# Redesigning a minibinder against PilZ

The target is the type IV pilus assembly protein PilZ from Terriglobales, or possibly one domain of it.

Target sequence: MNMDDRRKFERIALPDSTKVFAHDKQGERLGRVRVIGRGGLLIETRQAFDPGSHHELVLVDDTEGIKRPVPAVARYITPQGIGFEFETLEPDAAVEIGVIIGKYYSATAGH

Starting binder: SADDVILIAYDIYRIFFGGEAGEKELSPEELEEKAKEIKEEIKKHPPGIRERLLRLLEEGIERKKQQ

In silico complex, binder last:
Amino acid sequence: MNMDDRRKFERIALPDSTKVFAHDKQGERLGRVRVIGRGGLLIETRQAFDPGSHHELVLVDDTEGIKRPVPAVARYITPQGIGFEFETLEPDAAVEIGVIIGKYYSATAGH
Amino acid sequence: SADDVILIAYDIYRIFFGGEAGEKELSPEELEEKAKEIKEEIKKHPPGIRERLLRLLEEGIERKKQQ
């Protein structure tokens, strides 16, 4: 097993042209996903989230046909947005997160 | 586990959907080997997950044939 391919917190920065978004469960767009990895994601948003609060985010990537509820906990606040840690993922969500990572890992492999 | 599913989907996408020019281009024989290995990993999962991962893999295999 290649440990570099299984890093616990492997994160990729999504290009600015990327159309991956997080919505709330009502369908309102919260913001663009700036960073995604196995453990969580960063949403570019000015909306306030209390650290430790639980949310059902909806991960959206129209080019892959992804619209998937993903339970997550708000963990940290940055000037660019809010970092979330995934809670227990359903297997379908895990597949789709893997697709997004694989899709954009190739686009950012030169970093 | 969900972690395993993420990694399988990641591998499928990188191997069969990642098409960066000049980088790690696998031969048809190498792609066939990778597909076989991935199918063995997929078999370890429940039918619903298995179907989802196999659909992704077959789409990727077909994409490579059309390059």

All structures and outcomes here are computed rather than measured, with each effect reflecting how a modelled interface is rated.

## 1. Phe17→Pro

The binder's Phe17 lies in a loop and makes no consistent contact with the target. What does proline do there?

It is predicted to strengthen binding, and this variant becomes the current lead. Pro17 has no steady target partner either, but the binder's Arg52 now packs against target Glu96 and approaches the like-charged target Arg68. Proline may stiffen the loop, though the contacts do not settle the cause.

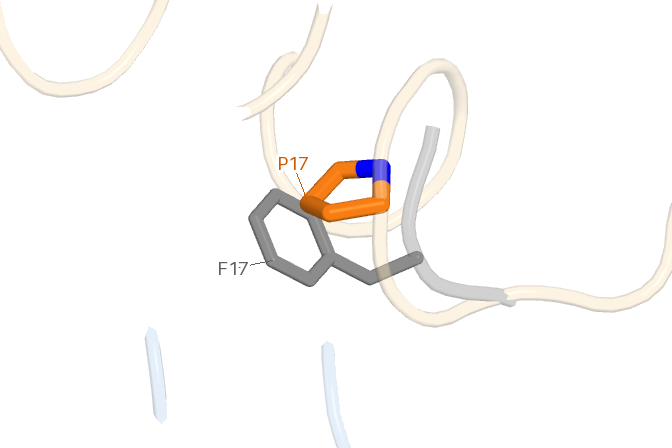
Phe17→Pro, with the old side chain gray and the new one orange; target residues, blue in other close-ups, are too distant to appear. Each close-up shows one of several predicted models, with close polar atoms joined by dashes; the text goes by what most predictions agree on, which may be fewer bonds.

## 2. Arg52→Lys

Arg52, in the binder's helix 3, forms salt bridges with target Asp92 and Glu96, packs against both and target Val95, and lies near target Arg68. Can lysine stand in?

Predicted binding is reduced. Lys52 keeps the Asp92 bridge and stays near Arg68 but loses Glu96 and Val95, while binder Leu7 loses target Phe9. Charge alone seems insufficient: arginine's longer, forked side chain probably spans both acids better.

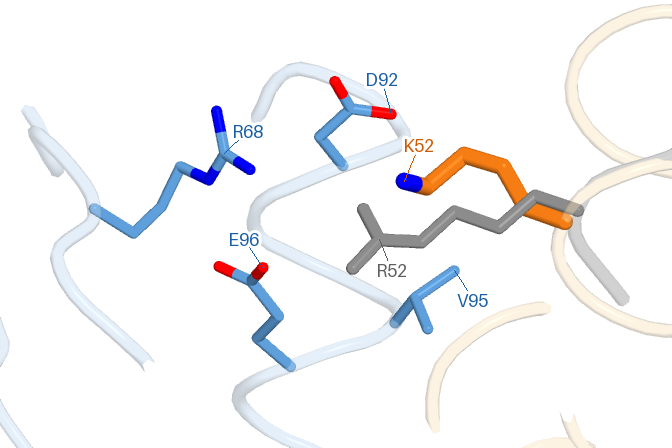
Arg52→Lys with target Arg68, Asp92, Val95 and Glu96.

## 3. Tyr13→Phe

In the binder's helix 1, Tyr13 hydrogen-bonds to target Glu64 and rests against it and target Val99, Gly102 and Lys103. What follows from removing its hydroxyl?

Predicted binding is essentially unchanged, and the current lead keeps tyrosine. Phe13 loses Glu64 but retains the other partners, and binder Ile6 gains target Ile97. The ring appears to matter more than the hydrogen bond.

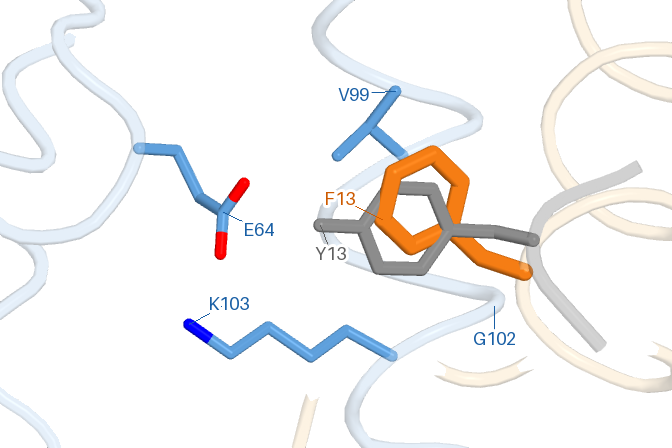
Tyr13→Phe with target Glu64, Val99, Gly102 and Lys103.

## 4. Leu56→Asp

Binder Leu56, in helix 3, only grazes target Val95 and Val99. How does aspartate fare?

The change is predicted to weaken binding. Asp56 brushes Val95 alone. Binder Tyr13 loses its hydrogen bond to target Glu64 and its packing with target Lys103, and binder Arg52 stops packing against target Asp92. A carboxylate is probably poorly solvated beside these valines.

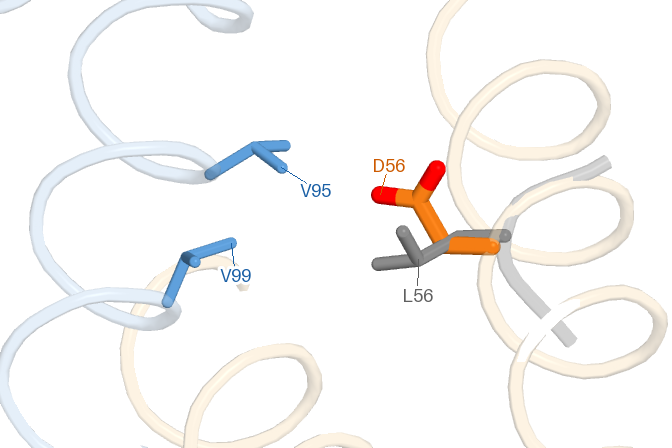
Leu56→Asp beside target Val95 and Val99.

## 5. Leu53→Phe

Leu53, also in the binder's helix 3, makes light contact with target Val95. What happens with a larger, aromatic side chain?

Predicted binding is reduced. Phe53 packs more fully against Val95, but binder Arg52 loses its packing with target Asp92. The ring may crowd its neighbours, offsetting the closer contact.

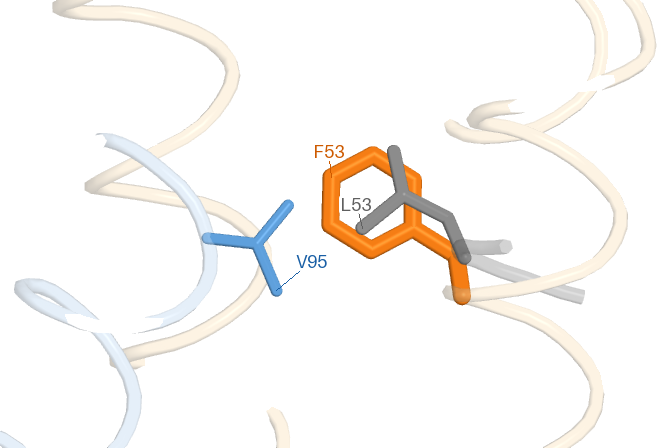
Leu53→Phe beside target Val95.

## 6. Leu53→Tyr

What if binder Leu53, just reaching target Val95, becomes tyrosine instead?

This is predicted to weaken binding greatly, and the binder cannot be placed reliably on the target. There are no trustworthy contacts to read, but a hydroxyl added to a bulky ring may be hard to accommodate in nonpolar surroundings.

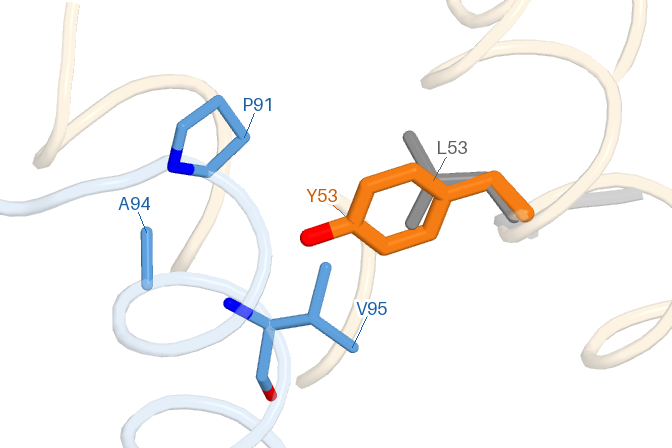
Leu53→Tyr, laid onto the current lead's pose, with target Pro91, Ala94 and Val95.

## 7. Leu56→Glu

Binder Leu56 skims target Val95 and Val99. How does glutamate, one carbon longer than aspartate, compare with the leucine?

The variant shows reduced predicted binding. Glu56 still touches both valines lightly, so lost contact does not explain it. The two acids together suggest that negative charge is unwelcome at this nonpolar edge.

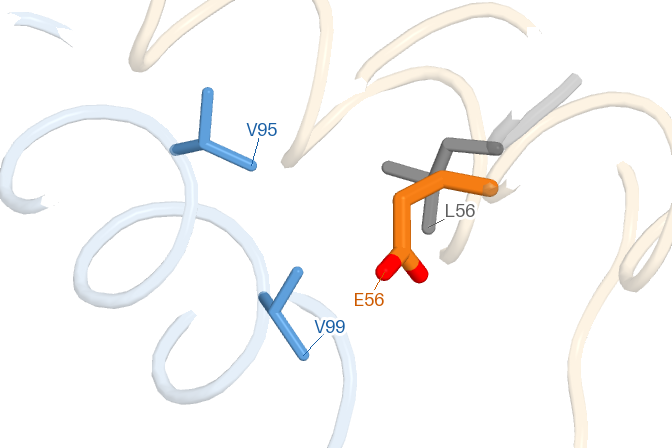
Leu56→Glu with target Val95 and Val99.

## 8. Leu53→Ala

Binder Leu53 has only a glancing contact with target Val95. What comes of trimming it to alanine?

Predicted binding is sharply reduced, and no dependable bound arrangement emerges. So light a contact hardly accounts for this. Leucine may also support the binder's own helix packing, where alanine would leave a cavity.

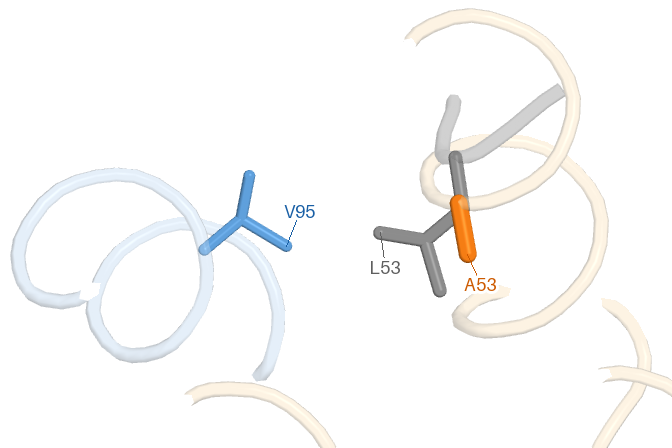
Leu53→Ala next to target Val95.

## 9. Arg52→Leu

Binder Arg52 pairs with target Asp92 and Glu96 and leans on target Val95, close to the positive target Arg68. What does uncharged leucine do?

It is predicted to weaken binding severely, leaving the binder's position uncertain. Leucine cannot form either salt bridge, and that loss likely outweighs any relief from repulsion by Arg68.

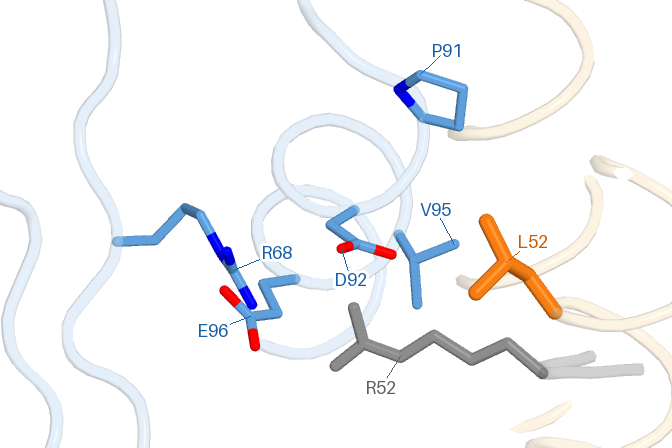
Arg52→Leu with target Arg68, Pro91, Asp92, Val95 and Glu96.

## 10. Ile49→Leu

Ile49, in the binder's helix 3, sits against target Pro91. Does swapping it for its isomer leucine matter?

Predicted binding is improved, and this variant, which also carries Pro17, becomes the current lead. Leu49 still meets Pro91, while binder Arg52 gives up its packing with target Asp92. These contacts do not explain the gain; leucine's greater preference for helices may contribute.

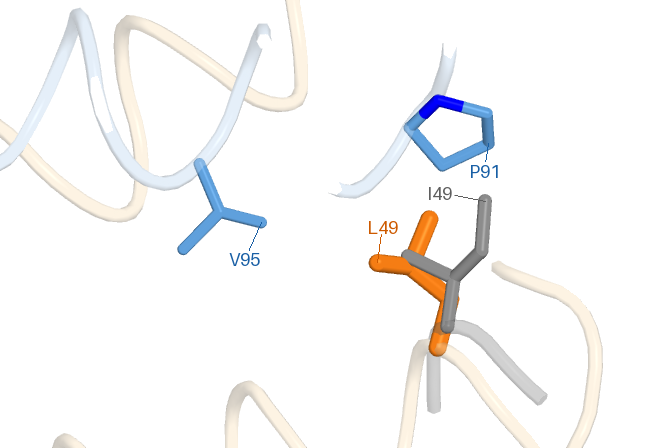
Ile49→Leu with target Pro91 and Val95.

## 11. Ile6→Ser

Binder Ile6, in helix 1, nestles against target Arg38, Ala94 and Ile97. How does a small, polar serine perform?

The change is predicted to weaken binding greatly. Ser6 hydrogen-bonds to the backbone of Ala94 but loses the isoleucine's packing. The new bond apparently cannot repay the loss of buried nonpolar surface.

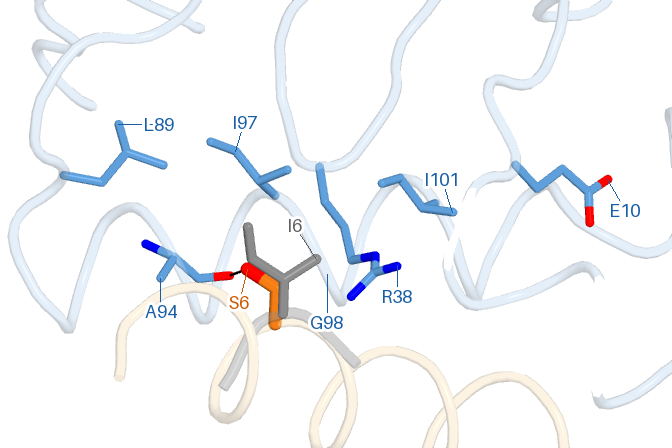
Ile6→Ser amid target residues including Arg38, Ala94 and Ile97.

## 12. Ile6→Val

Valine is nonpolar and branched like isoleucine, but one carbon smaller. Can it replace binder Ile6 against target Arg38, Ala94 and Ile97?

Predicted binding is reduced, though less than with serine. Val6 keeps Arg38 and Ala94 but no longer reaches Ile97, suggesting that this site rewards being filled.

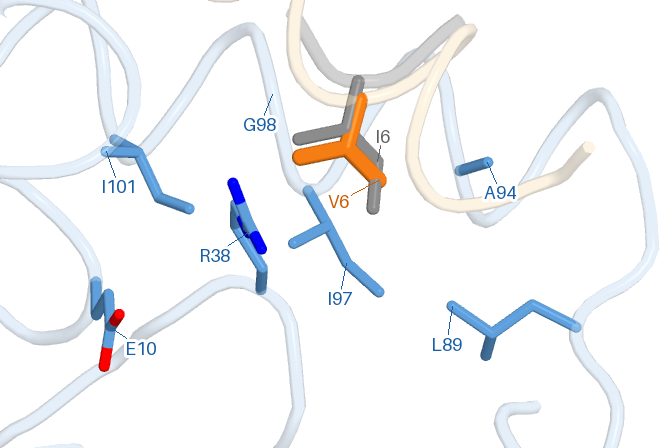
Ile6→Val amid target residues including Arg38, Ala94 and Ile97.

## 13. Leu53→Pro

In the current lead, Leu53 packs against target Val95. What is the effect of proline here?

Predicted binding is greatly reduced, with no reliable model of the complex. Proline lacks a backbone amide hydrogen and probably distorts helix 3, which also carries the binder's Leu49 and Arg52.

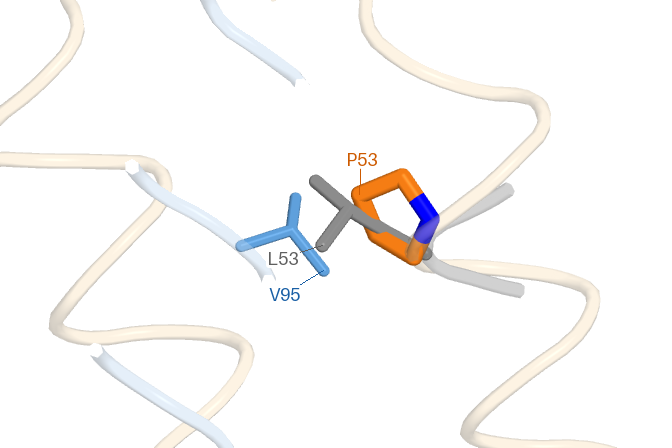
Leu53→Pro beside target Val95.

## 14. Asp4→Ala

Asp4, in the binder's helix 1, has no lasting contact with the target. What does alanine change?

It is predicted to strengthen binding, and Ala4 joins Pro17 and Leu49 in the current lead. Ala4 itself gains no steady partner. However, binder Ala2 now meets target Leu89, binder Ile6 meets target Phe9, and binder Tyr10 hydrogen-bonds to the backbone of target Asp5. Alanine may stabilize the helix and help seat it.

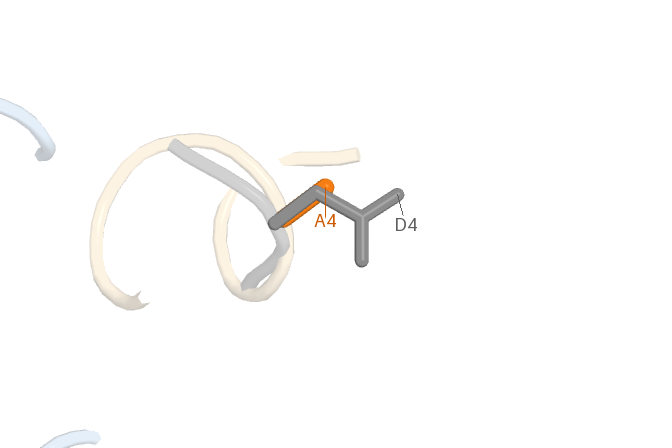
Asp4→Ala, with no target residue near enough to be drawn.

## 15. Arg52→Gln

Binder Arg52 still bridges target Asp92 and Glu96, touches target Val95 and lies near target Arg68. Can polar, neutral glutamine take over?

Predicted binding is much reduced. Gln52 offers only a hydrogen bond to Asp92, and binder Leu53 also loses its packing with Val95. Taken with lysine and leucine, this suggests that both arginine's charge and its reach matter.

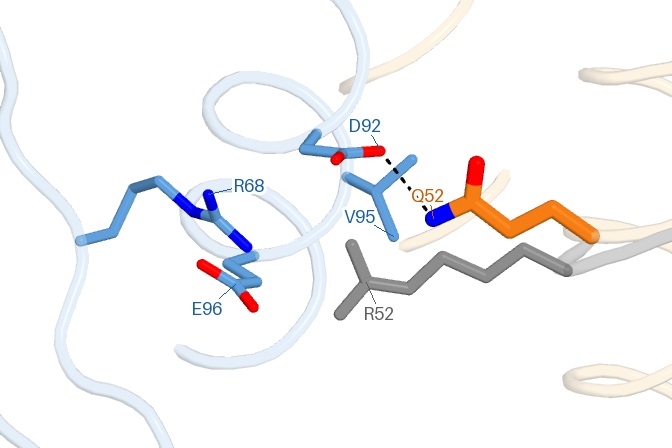
Arg52→Gln with target Arg68, Asp92, Val95 and Glu96.

## 16. Val5→Trp

Val5, in the binder's helix 1, lies against target Ala94 and Val95. What happens when it becomes tryptophan?

The change is predicted to weaken binding drastically, and the binder finds no convincing placement. The helices probably approach too closely here to admit an indole ring.

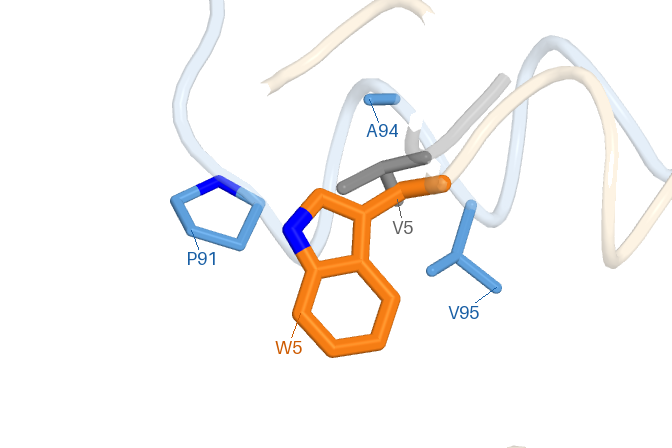
Val5→Trp with target Pro91, Ala94 and Val95.

## What this target wants from a binder

The best design combines Asp4→Ala, Phe17→Pro and Ile49→Leu, and its predicted binding is greatly improved over the start, with a confidently modelled interface.

Final binder: SADAVILIAYDIYRIFPGGEAGEKELSPEELEEKAKEIKEEIKKHPPGLRERLLRLLEEGIERKKQQ

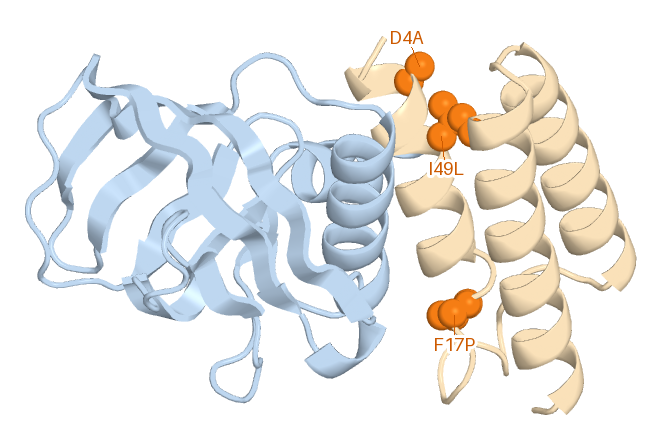
The final complex, with the target pale blue, the binder pale orange and the side chains that differ from the start as orange spheres.

The predictions favor well-fitted nonpolar side chains along the target helix running from Pro91 to Lys103. On the binder, that means compact valine at 5, isoleucine at 6, and leucine at 49, 53 and 56. Position 13 accepts either tyrosine or phenylalanine. Position 52 calls for arginine, which reaches both target Asp92 and Glu96.

In the final model, binder Tyr10 also packs broadly, binder Asp3 pairs with target Arg38, and binder Arg14 pairs with target Asp5, although no variant tests these positions. Away from direct contact, the binder's Ala4 and Pro17 are favored, perhaps because they steady its fold.

The predictions argue against giving the binder tryptophan at 5, a smaller residue at 6, lysine or a neutral residue at 52, an aromatic ring, alanine or proline at 53, or an acid at 56.